# Design review of a minibinder against a putative BTB/POZ domain protein from Trichinella nativa

Target sequence: MADSQDDLSTSAEECSPVNQNCILMRTAQRLEEFYRKGLMCDVCLITGHKRIQAHRVVLAAASDYFHALFTTNMKESLSDEVHIGSIDPDILEAIITYCYSGVIEVNEMNVENLFQGASMLQVPSVVDRCSELLIEKLHPSNCIGIRSFADRNGCDVLMDAAEKFVYVSK

Starting binder: SQEDQEEAMMVQYLAFVQIVVAEETKNPAKRKRILSKTLKKLEKALKKNPNSKALKQLIEFVKEALAQ

Modelled complex:
Amino acid sequence: MADSQDDLSTSAEECSPVNQNCILMRTAQRLEEFYRKGLMCDVCLITGHKRIQAHRVVLAAASDYFHALFTTNMKESLSDEVHIGSIDPDILEAIITYCYSGVIEVNEMNVENLFQGASMLQVPSVVDRCSELLIEKLHPSNCIGIRSFADRNGCDVLMDAAEKFVYVSK
Amino acid sequence: SQEDQEEAMMVQYLAFVQIVVAEETKNPAKRKRILSKTLKKLEKALKKNPNSKALKQLIEFVKEALAQ
Repeated sequence: MADSQDDLSTSAEECSPVNQNCILMRTAQRLEEFYRKGLMCDVCLITGHKRIQAHRVVLAAASDYFHALFTTNMKESLSDEVHIGSIDPDILEAIITYCYSGVIEVNEMNVENLFQGASMLQVPSVVDRCSELLIEKLHPSNCIGIRSFADRNGCDVLMDAAEKFVYVSK
Repeated sequence: SQEDQEEAMMVQYLAFVQIVVAEETKNPAKRKRILSKTLKKLEKALKKNPNSKALKQLIEFVKEALAQ
């Protein structure tokens, strides 16, 4: 069963654009390319020292915050600049890049800020990634702090995990 | 209106899809027909949202592609 791959590796792989799943993936790849190059961007997010060029349709698809902003607020929907001052500039940039790439690095240095930024922007997949890391890092030395963070942010999944950890740990 | 803005965003996304389809279409006459249809849809959407910079930018891009 594993021996049929060596025949076609040189001829067909560069010219396989025919199914509908391929075109949608290539469209996503092209939009990411446009983002990286600043092409056809129709909005600029202003945050502290950063200016982030982007496409309204991509942001609205990934974030209910941006969806509402661009469809119900006529002033913001007509302006080419949107000021976002409540999220750390590097965190905002990471979340916007995630909207295009589906890739975001979550680590102990950024997880709390990233959680809060993604919660504000209503990007639940990033919130879930942050919760998973915090659950993975539960330890007797930090579990009270993680429980407090979950309480402040209303994260039930993280709260339940932190409370179970406290109960089991002595 | 919100419904008009949501429609404009759908038209924008579908235009991006059709631009990629056109780029992968080898037959020049077929590629031109795809881009021409896309242009008509974008121009119709612009009439409903005349201040949309996104629609204006896409229209200019498709017009340039048709000129090649």

All structures and binding outcomes here were computed, and none was tested by experiment.

Round 1. The mutation p.Tyr13Trp replaced a tyrosine in the binder's first helix that only grazed target Leu24, Leu31 and Val57. Our model estimated that it boosted binding, and this design became the running best. Tryptophan packed against target Leu31 and Val57, and binder Phe16 also reached Val57. The larger ring probably filled this hydrophobic patch better.

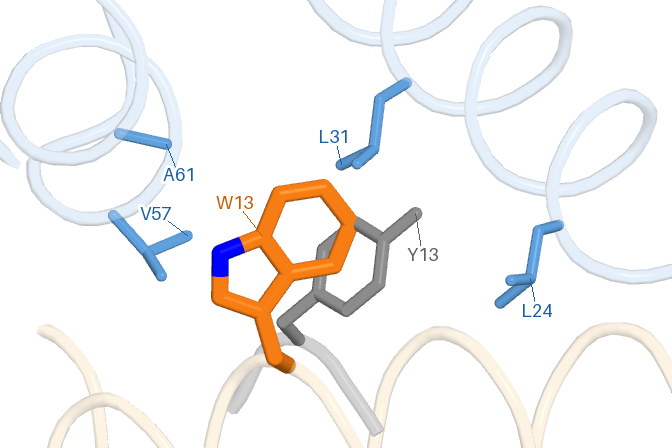
The p.Tyr13Trp site with target Leu24, Leu31 and Val57, showing the old side chain in gray, the new in orange and target residues in blue. Here and below, any dashes link polar atoms that lie close in one sampled model; only those that persist from model to model count as bonds in the text.

Round 2. The pair p.Gln2Leu and p.Ala54Arg changed a first-helix glutamine lying against target Thr71 and Thr72, and a third-helix alanine against target Asp42. The binder bearing both was predicted to underperform the running best by far. No reliable bound structure emerged. Arginine may have been too bulky despite its complementary charge, but neither mutation could be blamed individually.

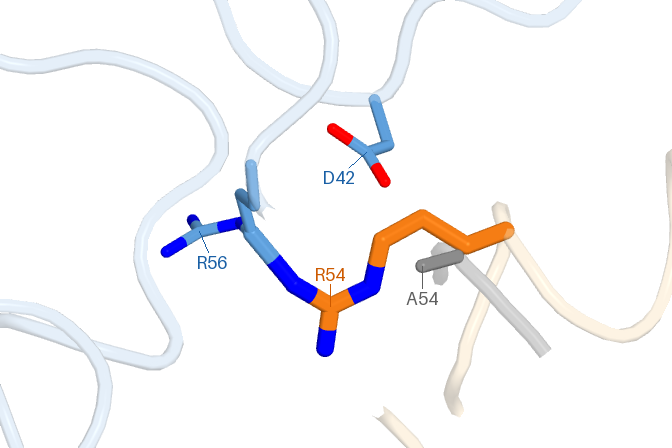
The p.Ala54Arg site with target Asp42 and Arg56.

Round 3. Here p.Asn51Glu altered a loop residue that brushed target Leu78, while p.Ala54Phe replaced the alanine beside target Asp42. Predicted affinity stood far below that of the running best. The model could not place this binder with confidence. An aromatic ring crowding the aspartate was plausible, though the added loop charge could also have mattered.

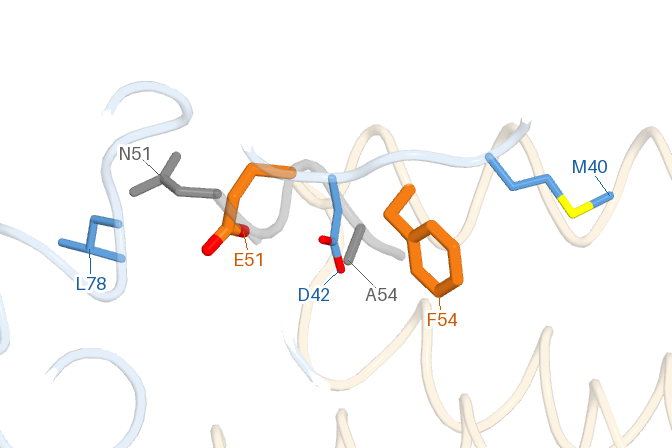
The p.Ala54Phe and p.Asn51Glu sites with target Met40, Asp42 and Leu78.

Round 4. The mutation p.Glu6Leu replaced a first-helix glutamate resting on target His67 and Thr71. The thing to know is that it weakened the modelled interaction. Leucine kept Thr71 but lost His67, suggesting that the histidine preferred a polar partner.

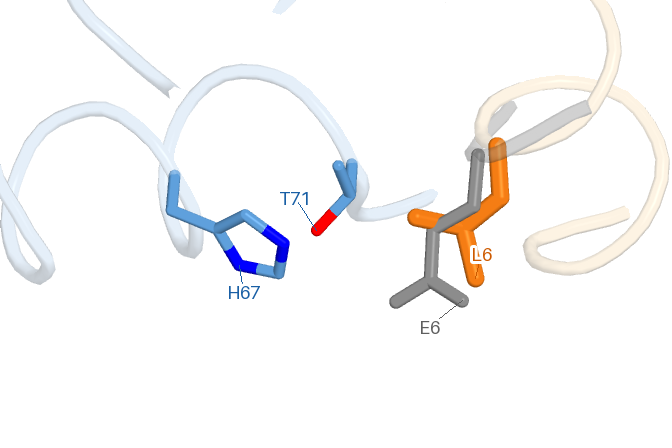
The p.Glu6Leu site with target His67 and Thr71.

Round 5. In the third helix, p.Gln57Leu removed a glutamine that hydrogen-bonded to the backbone of target Cys41. The prediction was a far tighter binder, which became the running best. Leucine settled against target Met40 and Asp42, and binder Lys53 gained contact with Asp42. Nonpolar packing on this target loop was apparently worth more than the hydrogen bond.

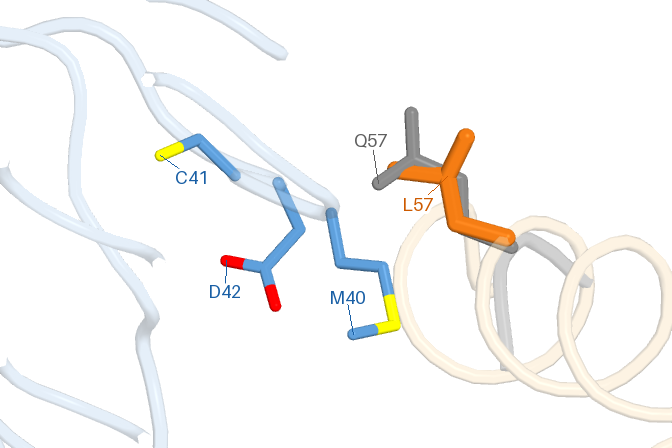
The p.Gln57Leu site with target Met40, Cys41 and Asp42.

Round 6. The pair p.Glu23Leu and p.Leu57Phe replaced the first-helix glutamate salt-bridged to target Arg30 and the leucine lying on target Met40 and Asp42. Our model estimated that they greatly diminished binding. It found no dependable binding arrangement. The lost charge, an oversized ring or both could have been responsible.

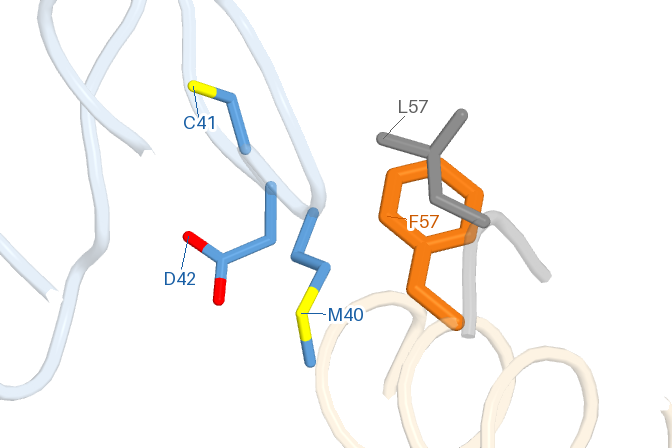
The p.Leu57Phe site with target Met40, Cys41 and Asp42.

Round 7. The mutation p.Glu24Leu replaced a first-helix glutamate that both packed and formed a salt bridge with target Arg26. This binder underperformed the running best in the prediction. Leucine still touched Arg26 but could not pair with its charge, the likely cost. Binder Val20 also shifted from target Ile23 and Arg30 toward Arg26, and binder Lys53 lost its packing against target Asp80.

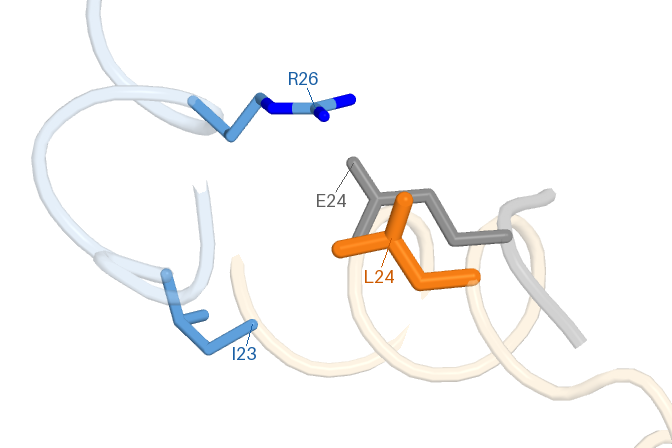
The p.Glu24Leu site with target Ile23 and Arg26.

Round 8. Early in the first helix, p.Gln5Leu and p.Met9Leu replaced a glutamine touching target Thr71 and a methionine touching target Arg56, Ala60 and Phe70. Computed affinity stood above that of the running best, and both mutations were carried forward. Leu5 covered target Thr71 and Thr72, while Leu9 kept Arg56 and Ala60 and traded Phe70 for Val57. Closer nonpolar packing probably helped, but their separate contributions were unknown.

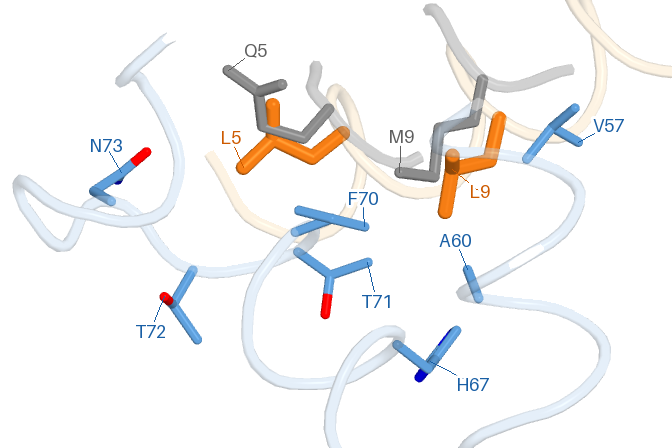
The p.Gln5Leu and p.Met9Leu sites with target Val57, Ala60, Phe70, Thr71 and Thr72.

Round 9. Near the binder's amino terminus, p.Gln2Lys replaced a glutamine resting on target Thr71. It left the predicted interaction essentially unchanged and was not kept. Lysine touched target Thr72 instead, so either long polar side chain seemed adequate at this edge.

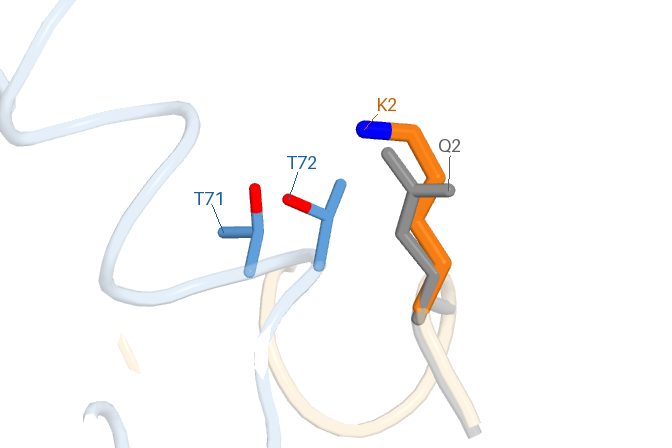
The p.Gln2Lys site with target Thr71 and Thr72.

Round 10. The mutation p.Phe61Tyr added a hydroxyl to a third-helix ring lying on target Met40. The variant was predicted to be on par with the running best and was not adopted. The ring still met Met40, while binder Leu5 lost target Thr72. The hydroxyl apparently added nothing useful.

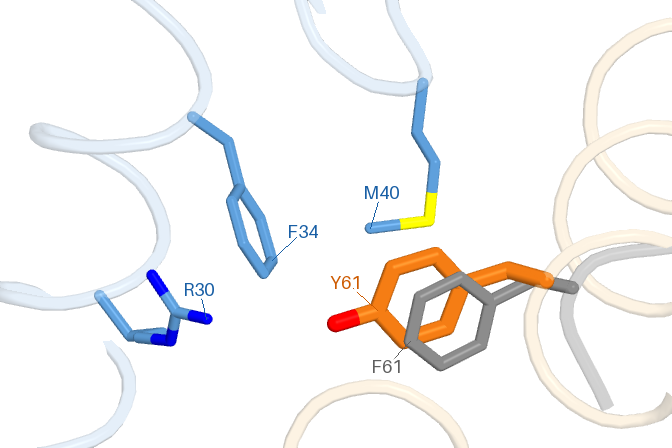
The p.Phe61Tyr site with target Arg30, Phe34 and Met40.

Round 11. On its own, p.Ala54Val enlarged the alanine against target Asp42. Our model estimated that it sharply diminished binding. Valine still touched Asp42, but binder Lys53 no longer did; binder Glu6 lost a hydrogen bond to target His67, and binder Leu9 lost target Ala60. Two extra methyl groups probably nudged the whole binder out of place, consistent with the earlier pairs that put bulk here.

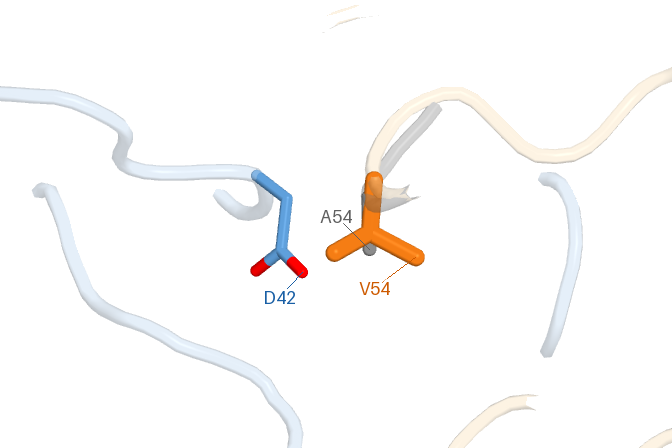
The p.Ala54Val site with target Asp42.

Round 12. The mutation p.Lys53Asp reversed the charge of a third-helix lysine that lay against target Asp42 and Asp80 and formed a salt bridge with the latter. This binder was predicted to fall far short of the running best. The new aspartate sat close to Asp80, presumably turning attraction into repulsion.

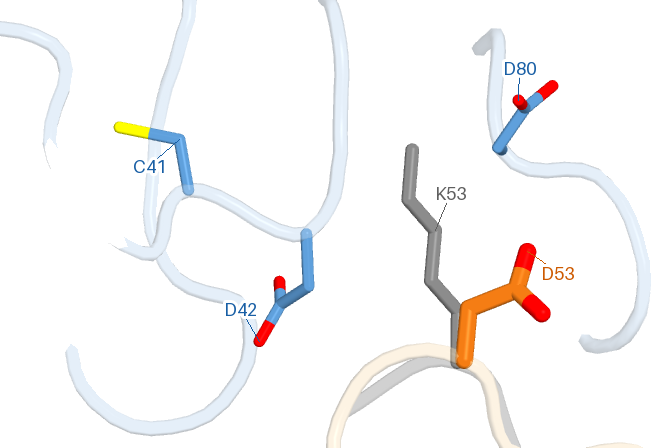
The p.Lys53Asp site with target Asp42 and Asp80.

Round 13. With p.Glu24Asp, the acidic side chain packed and paired with target Arg26 was shortened. Predicted affinity stood level with that of the running best, which was retained. Aspartate preserved the salt bridge without the packing, and binder Lys53 lost packing on target Asp80. Since leucine had kept the packing and fared worse, charge seemed to be what counted at this position.

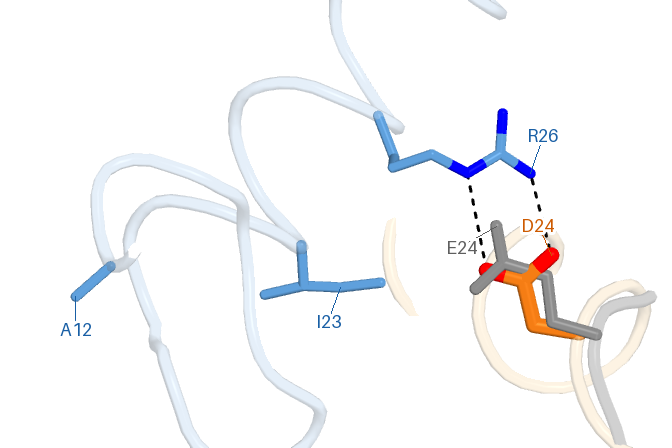
The p.Glu24Asp site with target Ile23 and Arg26.

Round 14. The mutation p.Val17Ile lengthened a first-helix valine resting on target Thr27. It made little difference to the modelled interaction and was dropped. Isoleucine additionally reached target Leu24, and binder Trp13 picked up target Val57, a contact it had lacked in the running best. Why these additions brought no gain was unclear.

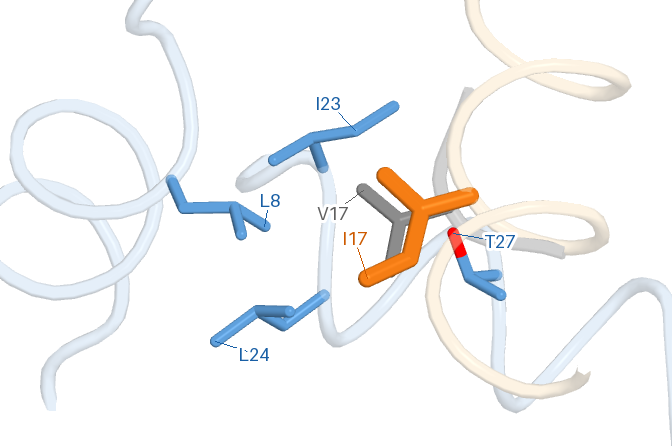
The p.Val17Ile site with target Leu24 and Thr27.

Round 15. One helical turn along, p.Val20His replaced a valine nestled among target Ile23, Thr27 and Arg30. The prediction was a far looser binder. Histidine touched only target Ile23 and Arg26. Binder Trp13 exchanged target Thr27 for Val57, binder Phe16 lost target Met40, and binder Glu24 stopped packing on Arg26. The larger, polar ring probably did not fit and disturbed the helix's seating.

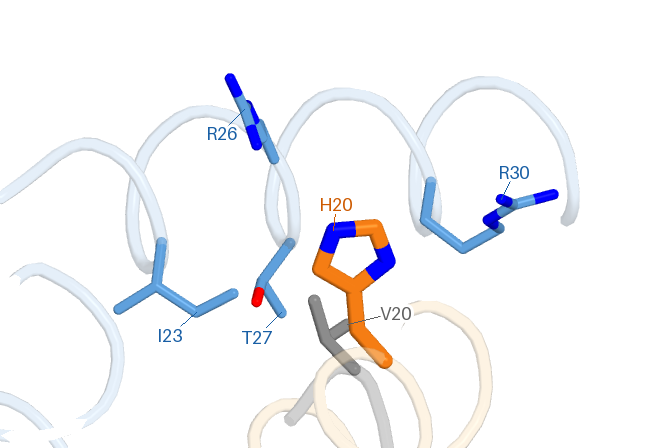
The p.Val20His site with target Ile23, Arg26, Thr27 and Arg30.

Round 16. The mutation p.Val21Met replaced a first-helix valine whose only partner was target Ile23. Our model estimated no real change in binding, so valine stayed. Methionine kept that contact, while binder Leu9 lost target Val57. This position seemed to have room for a longer nonpolar side chain without rewarding it.

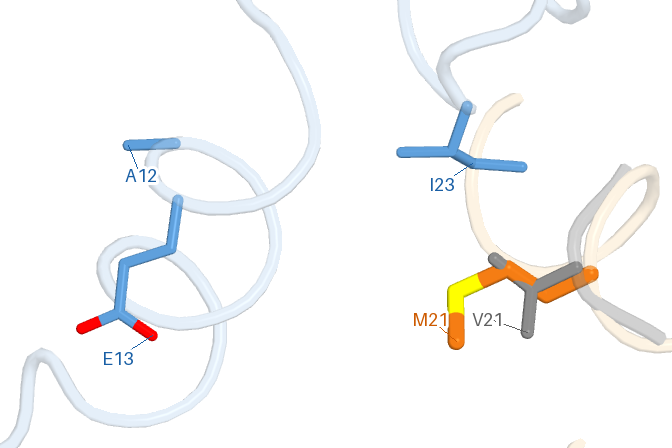
The p.Val21Met site with target Ile23.

Round 17. In the first helix, p.Gln12Asn shortened a glutamine lying against target Val57. This binder was predicted to perform like the running best and did not replace it. Asparagine still reached Val57, suggesting that the extra length mattered little.

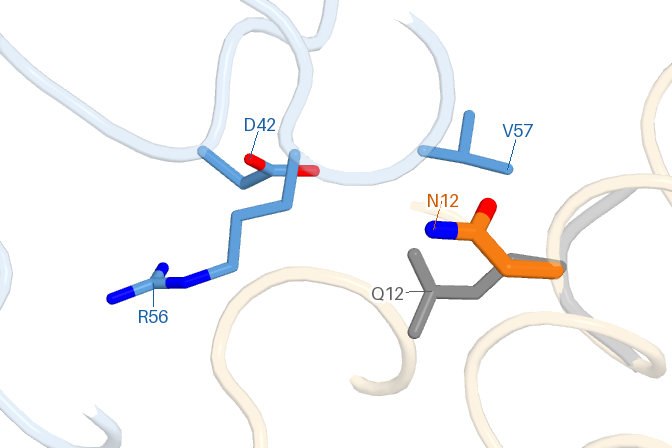
The p.Gln12Asn site with target Arg56 and Val57.

Round 18. The pair p.Glu6Ser and p.Ala54His replaced the glutamate that hydrogen-bonded to target His67 and touched target Thr71, and the alanine against target Asp42. Computed affinity stood far below that of the running best. No trustworthy complex was obtained. Serine may have been too short and histidine too large, in keeping with the single mutations at these positions, but their effects could not be separated.

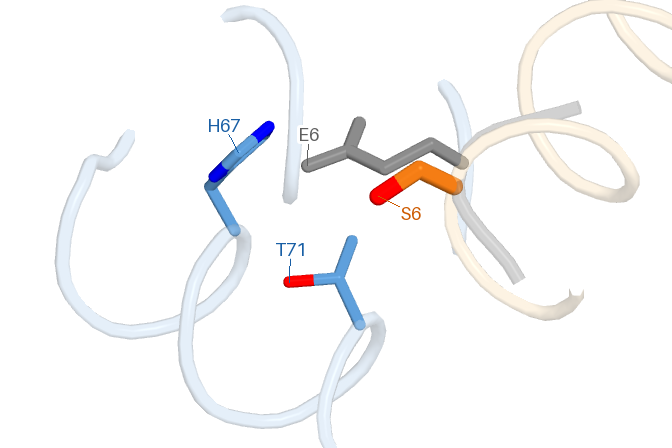
The p.Glu6Ser site with target His67 and Thr71.

The best design was that of round 8, combining p.Gln5Leu, p.Met9Leu, p.Tyr13Trp and p.Gln57Leu. It was predicted to bind far better than the starting binder, with a confidently modelled interface.

Final binder: SQEDLEEALMVQWLAFVQIVVAEETKNPAKRKRILSKTLKKLEKALKKNPNSKALKLLIEFVKEALAQ

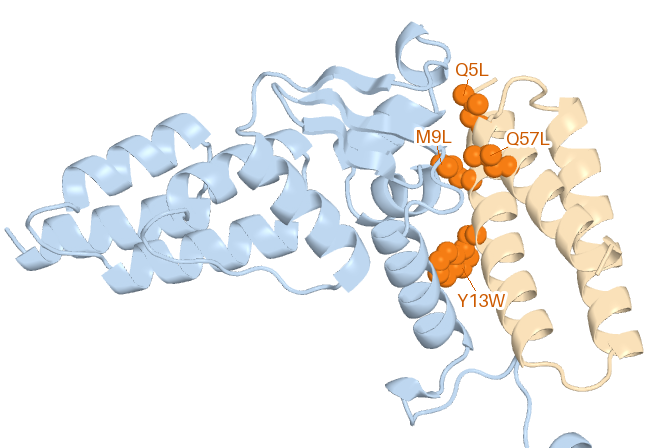
The final complex, with the target in pale blue, the binder in pale orange and side chains that differ from the start as orange spheres.

The predictions favored a nonpolar face along the binder's first helix. Leu5 and Leu9 together covered target Thr71, Thr72, Arg56, Val57 and Ala60. The aromatic Trp13 and Phe16 lay over the patch around target Leu31, and the compact Val20 fitted among target Ile23, Thr27 and Arg30. On the third helix, the model favored leucine at 57 against target Met40 and alanine at 54 against target Asp42, and it accepted either phenylalanine or tyrosine at 61.

Around this core, the predictions favored complementary polar groups on the binder: Glu6 for target His67, an acidic residue at 24 for target Arg26, and Lys53 for target Asp80. Binder Glu23 paired with target Arg30 but was never changed alone. Binder positions 2, 12, 17 and 21 tolerated modest mutations without predicted gain. The changes to avoid, by these predictions, were added bulk at 54, a polar ring at 20, negative charge at 53, and leucine in place of the glutamates at 6 and 24.